Designing a minibinder against endoribonuclease YoeB

Target, YoeB: MPKKKILFYSSGFEDYTYWQTNDKTVLKKINKLIKSIMIDGANEGIGKPEKLLGNYTGCYSRRITHEHRLVYKIEDDSICILQCRFHYKR

Starting binder: EDYLVEVEQLGPRKARLTIRAEKINLVLNVHVKSLESVMALGPIITGELFGVPLPPSPEVDFKKLIKGDPGAAKPTEEFLKQKDEILAQ

A model of the two together, with the target as the first chain:
Amino acid sequence: MPKKKILFYSSGFEDYTYWQTNDKTVLKKINKLIKSIMIDGANEGIGKPEKLLGNYTGCYSRRITHEHRLVYKIEDDSICILQCRFHYKR
Amino acid sequence: EDYLVEVEQLGPRKARLTIRAEKINLVLNVHVKSLESVMALGPIITGELFGVPLPPSPEVDFKKLIKGDPGAAKPTEEFLKQKDEILAQ
């Protein structure tokens, strides 16, 4: 069977746990976005994927809500989650 | 402080959770219905484990781990009990 890995940096994991205790509707959206990354790839699928530039070159963003973004990148067939709360700073 | 949480799906109902930090490497193989259930367990483990030094990567037999309903990213009660046993080692 093909294997799929998700790698949380500590900041991304702390954001994820914030949602787990504070707003499970947001958590469900984040889970759907992660599944879309697994299925559709880094730059296609739900959440208006956007390739980032500058200090975030190599990363992508998807919309969770108006205020929150999922920031991620793909490394060695792993989906690396950098953050999933607030906007990233450009 | 800095740590990584790696979640790997090994099959339709099997996953591996790896928590890596400078002084610890804890590997859990769990039988779950979804990756959401495994991801829900990490915060409990990282918050408690990183405050207490643990032995290097114990191999934990999870044959007794509960097949839980992952309901909205909540861990099963039996997995939480197994986590407590790991922390007591």

The site combines a YoeB strand, Lys5 to Tyr9, with a helical surface bearing Phe13, Tyr16 and Thr17. The binder's first strand pairs with the target strand through backbone hydrogen bonds, while its first helix rests on the helical surface. Nothing here is measured; every structure and outcome is predicted.

1. Q: Is p.Glu85Lys a favourable change for binding YoeB? A: It is predicted to be neutral and is not kept. Position 85, in the binder's third helix, makes no steady target contact with either charge. Elsewhere, binder Pro55 gains contact with target Thr21, without evident benefit.

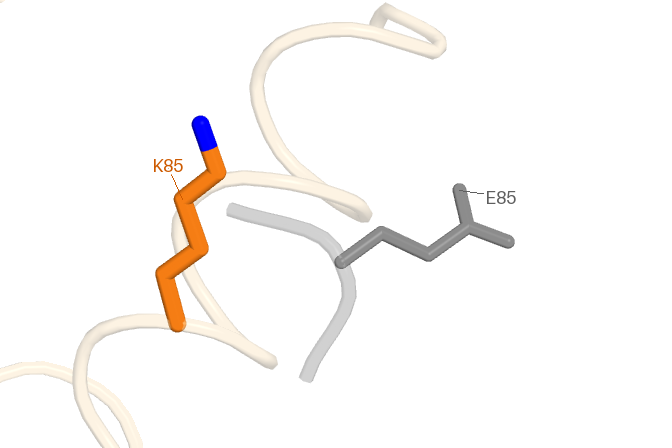
The p.Glu85Lys site, with the old binder overlaid on the new pose and no target residue near enough to draw; close-ups show old side chains gray, new ones orange and target residues blue. Each close-up shows one of several predicted models, with close polar atoms joined by dashes; a bond that most other predictions lack is treated as absent in the text.

2. Q: Is p.Val5Tyr harmful or helpful to the complex? A: Harmful, by prediction, so valine stays. In the binder's first strand, Val5 pairs with the backbone of target Phe8 and rests against target Phe13. With tyrosine, the binder cannot be placed reliably, suggesting that this position suits a compact, strand-favouring side chain.

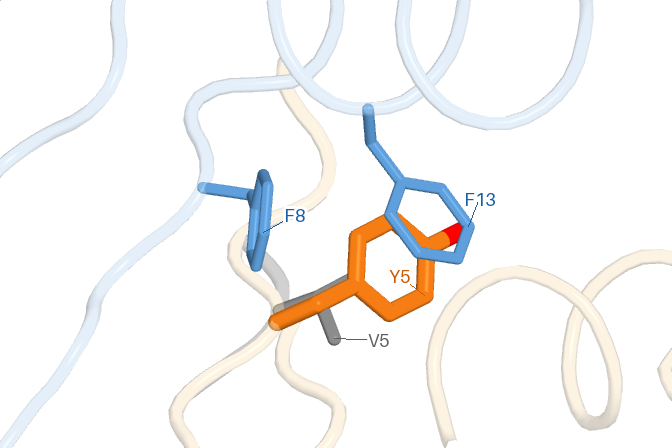
The p.Val5Tyr site with target Phe8 and Phe13.

3. Q: Are p.Asp2Pro and p.Leu4Ala together cause for worry or for hope? A: Neither; predicted binding hardly changes, and the pair is dropped. Proline in the binder's opening loop meets target Ser10 more fully than aspartate, and binder Glu1 gains hydrogen bonding to that serine. On the binder's strand, however, Ala4 gives up leucine's packing against target Leu7 and Tyr9. Gains and losses may cancel.

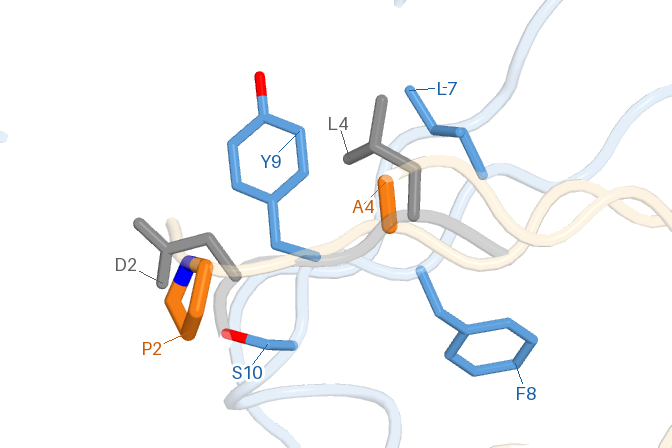
The p.Asp2Pro and p.Leu4Ala sites with target Leu7, Phe8, Tyr9 and Ser10.

4. Q: Does the p.Pro12Val variant lose or gain affinity relative to the working design? A: Neither is predicted, and proline stays. This binder loop position has no lasting target contact before or after, which probably explains its indifference.

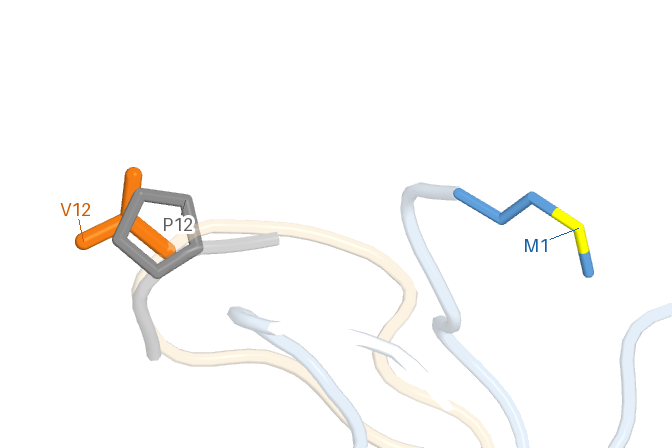
The p.Pro12Val site with target Met1.

5. Q: Imagine the working design altered only by p.Ala40Gln. How would its affinity compare? A: Predicted affinity is comparable, so alanine stays. From the binder's first helix, both residues merely graze target Gln20; the longer, polar side chain finds no steady partner on YoeB.

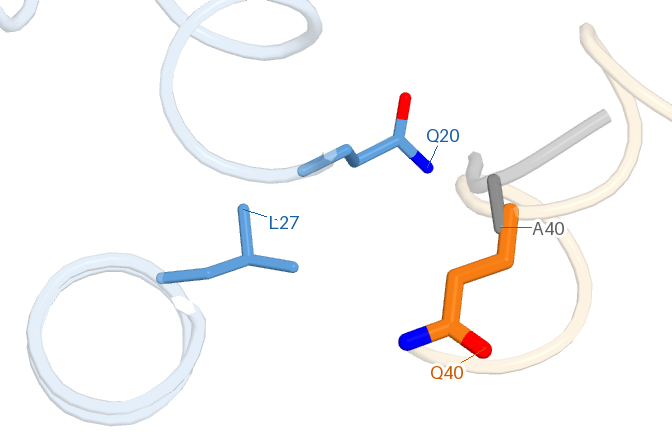
The p.Ala40Gln site with target Gln20 and Leu27.

6. Q: Is p.Pro43Tyr a favourable change for binding? A: Yes, it is predicted to be highly favourable, and it enters the working design. Both residues lie against target Thr17 from the binder's first helix. Along that helix, Leu35 now reaches target Tyr16, while binder Glu36 trades contact with target Asn31 for target Leu27 and a backbone hydrogen bond to target Gln20. Proline lacks the amide hydrogen that helices use, so its removal may matter more than the added ring.

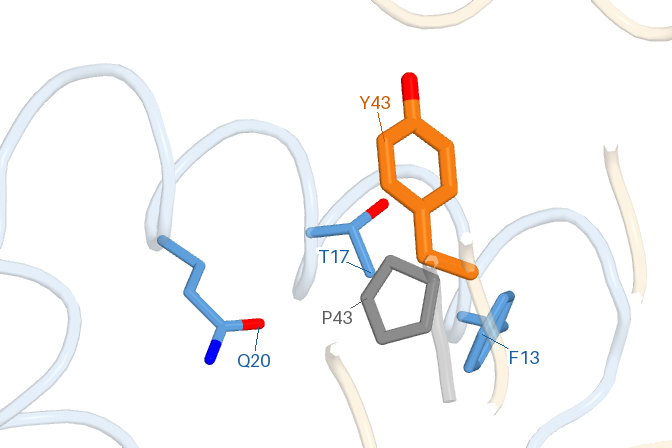
The p.Pro43Tyr site with target Phe13, Thr17 and Gln20.

7. Q: Are p.Gly42Met and p.Tyr43Asn together harmful or helpful? A: Very harmful in the prediction, and both are discarded. In the binder's first helix, Gly42 brushes target Phe13 and Tyr43 covers target Thr17; the variant has no dependable binding arrangement. Methionine may crowd the interface and asparagine may weaken the helix, but their effects cannot be separated.

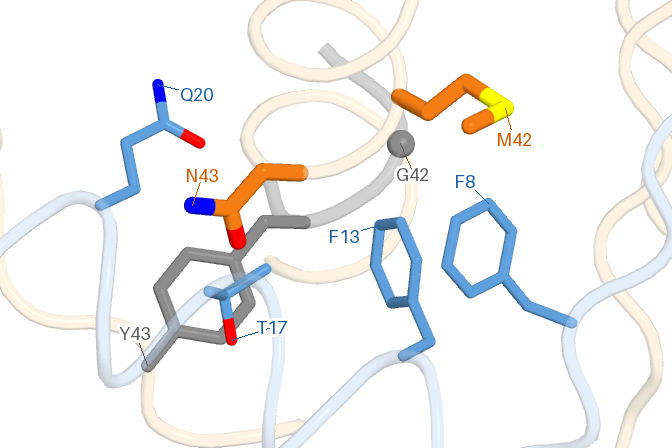
The p.Gly42Met and p.Tyr43Asn sites with target Phe8, Phe13, Thr17 and Gln20.

8. Q: Is p.Asp2Leu cause for worry or for hope? A: Worry: binding is predicted to worsen greatly, so aspartate stays. Either residue in this binder loop only skims target Ser10, and the contacts do not explain the loss.

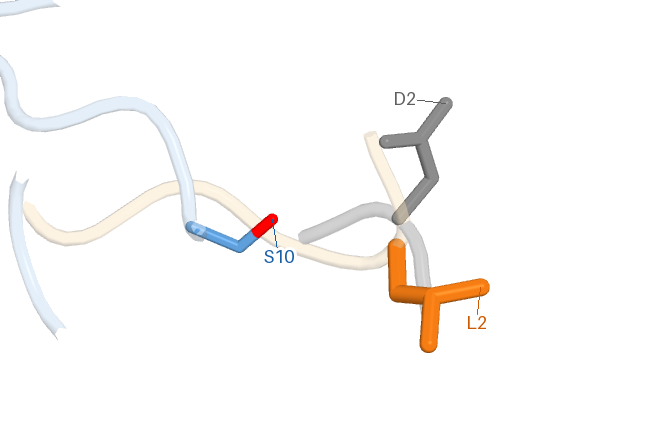
The p.Asp2Leu site with target Ser10.

9. Q: Does a variant with p.Tyr3His and p.Gly42Met lose or gain affinity? A: It loses a great deal of predicted affinity and is set aside. Binder Tyr3, in the opening loop, contacts target Ser10 and Phe13 and hydrogen bonds to target Glu14; binder Gly42 borders the same phenylalanine. After the replacements, no trustworthy complex emerges. Methionine at 42 is again a suspect, though it is not tested alone.

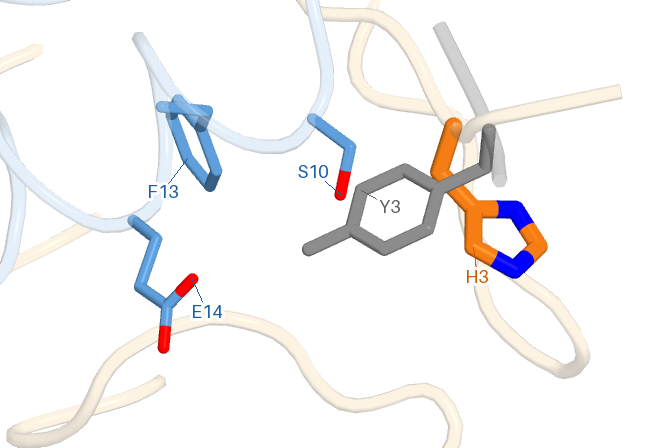
The p.Tyr3His site with target Ser10, Phe13 and Glu14.

10. Q: Imagine the working design with p.Glu6Leu and p.Tyr43Ala. How would its affinity compare? A: Predicted affinity is higher, and both are carried forward. On the binder's strand, Leu6 keeps glutamate's contact with target Leu7, offering it a nonpolar partner. On the binder's helix, Ala43 meets target Phe13 as well as Thr17, although binder Leu35 loses target Ile6 and Tyr16. Better hydrophobic matching and alanine's preference for helices may both contribute; a ring at 43 appears dispensable.

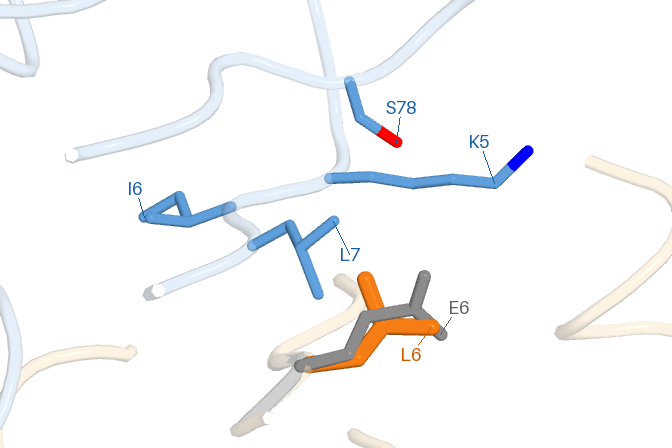
The p.Glu6Leu site with target Lys5, Ile6, Leu7 and Ser78.

11. Q: Is combining p.Tyr3Phe with p.Glu8Thr favourable for binding? A: The computed effect is neutral, and neither is kept. Binder Phe3 preserves the loop's backbone hydrogen bond to target Ser10 and its packing against target Ser10 and Phe13, suggesting that the ring matters more than the hydroxyl. On the binder's strand, Thr8 lies against target Lys5, as glutamate does.

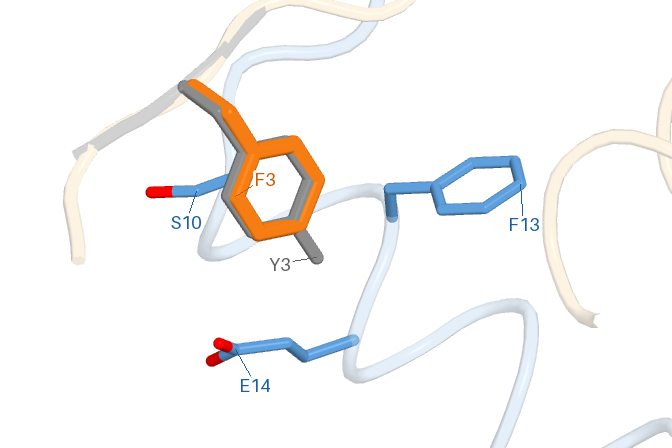
The p.Tyr3Phe site with target Ser10, Phe13 and Glu14.

12. Q: Are p.Val5Ser and p.Ala43Gly together harmful or helpful? A: They are predicted to be severely harmful and are dropped. Binder Ser5 retains valine's contacts with target Phe8 and Phe13, but binder Gly43 scarcely reaches target Phe13 and Thr17, and binder Met39 loses that phenylalanine. Both replacements remove nonpolar surface, and glycine may loosen the helix; either could drive the loss.

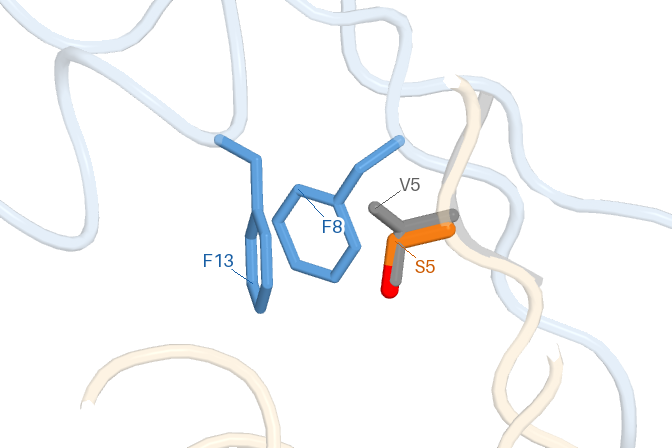
The p.Val5Ser site with target Phe8 and Phe13.

13. Q: Are p.Val5Trp and p.Met39Val together cause for worry or for hope? A: Worry: modelled binding is far weaker, and the working design stands. Met39 extends from the binder's first helix to target Phe8, Phe13 and Tyr16, an aromatic patch that binder Val5 also meets. The variant's placement is uncertain. Tryptophan may overfill the strand position, while valine may be too short for the helix position.

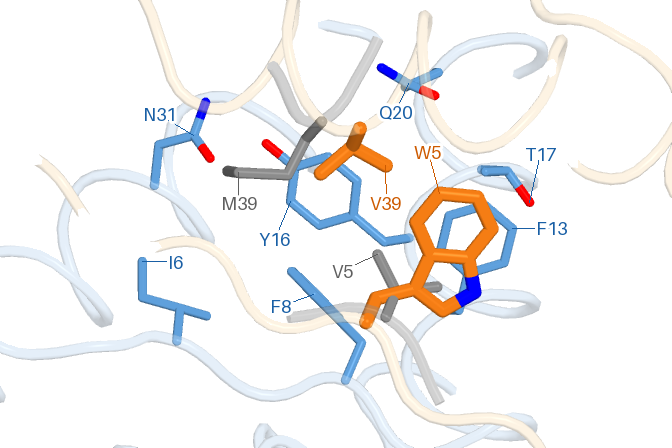
The p.Val5Trp and p.Met39Val sites with target Ile6, Phe8, Phe13, Tyr16 and nearby residues.

14. Q: Does a variant with p.Leu4Trp and p.Met39Ile lose or gain affinity? A: It is predicted to lose affinity and is not kept. On the binder's strand, Trp4 holds target Tyr9 but loses leucine's contact with target Leu7, and binder Tyr3 leaves target Phe13. Binder Ile39 keeps methionine's aromatic partners. The lost contacts point toward tryptophan, but isoleucine's branching could also fit the helix less well.

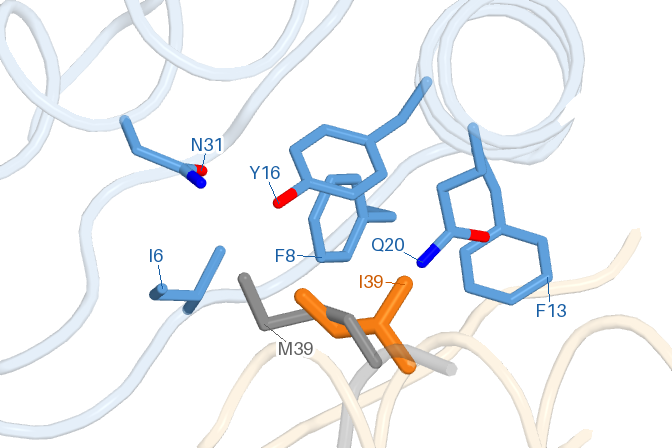
The p.Met39Ile site with target Ile6, Phe8, Phe13, Tyr16 and nearby residues.

15. Q: Imagine the working design with p.Met39Phe and p.Thr46Val. How would its affinity compare? A: Computed affinity is higher, and both first-helix replacements are adopted. Binder Phe39 keeps target Phe8 and Tyr16 and exchanges target Phe13 for Ile6. Binder Val46 meets target Phe13 as threonine does, with a methyl replacing the hydroxyl. The binder shifts, its Glu8 forming a salt bridge with target Lys5 and its Leu35 reaching target Met38. Both replacements plausibly suit this hydrophobic surface, but neither can be credited alone.

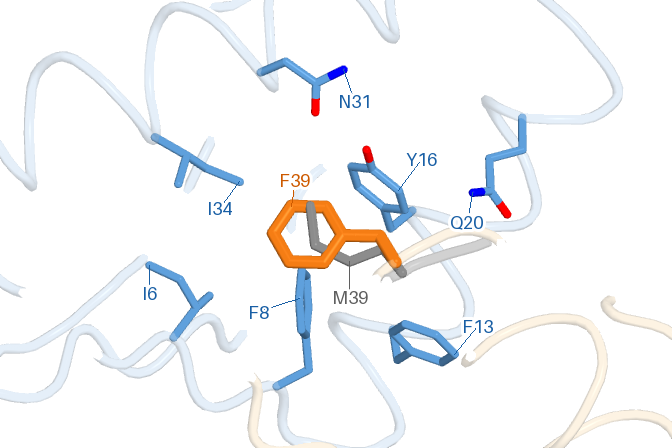
The p.Met39Phe site with target Ile6, Phe8, Phe13, Tyr16 and nearby residues.

16. Q: Is combining p.Tyr3Ser with p.Val5Met favourable for binding? A: No, it is predicted to be strongly unfavourable and is discarded. Binder Ser3 sits against target Leu7 and Tyr9 instead of Ser10 and Phe13, and binder Asp2 takes over backbone pairing with target Ser10. Binder Met5 still engages target Phe8 and Phe13, but the binder moves, and its Ala43 loses target Thr17. Removing the ring while lengthening a nearby side chain may disturb the strand's alignment.

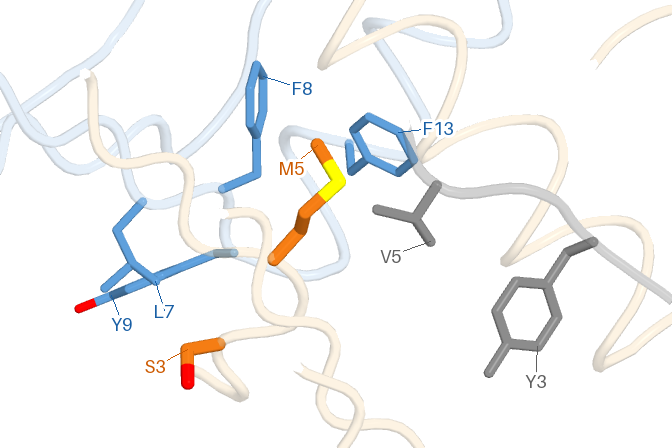
The p.Tyr3Ser and p.Val5Met sites, with the old binder overlaid on the new pose, beside target Leu7, Phe8, Tyr9 and Phe13.

The best design comes from trial 15 and carries p.Glu6Leu, p.Met39Phe, p.Pro43Ala and p.Thr46Val. It is predicted to bind far better than the start, with a confidently modelled interface.

Final binder: EDYLVLVEQLGPRKARLTIRAEKINLVLNVHVKSLESVFALGAIIVGELFGVPLPPSPEVDFKKLIKGDPGAAKPTEEFLKQKDEILAQ

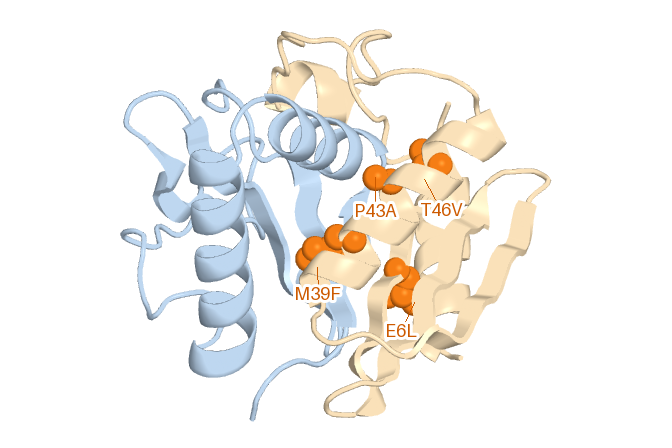
The final complex, with YoeB pale blue, the binder pale orange and side chains that differ from the start as orange spheres.

The predictions favour a binder whose residues 3, 5, 7 and 9 pair with the backbone of target Ser10, Phe8, Ile6 and Lys4. Along that stretch they favour an aromatic ring at 3, compact valine at 5, and leucines at 4 and 6 against target Leu7. On the binder's helix, they favour phenylalanine at 39, helix-friendly alanine at 43 and valine at 46 over the target's aromatic patch, with binder Glu36 and Glu8 forming salt bridges to target Lys35 and Lys5. Several of these preferences rest on paired replacements. In the binder, the predictions argue against proline at 43, tyrosine at 5 and leucine at 2 and, less certainly, against methionine at 42, glycine or asparagine at 43, and other bulky or polar residues at 5.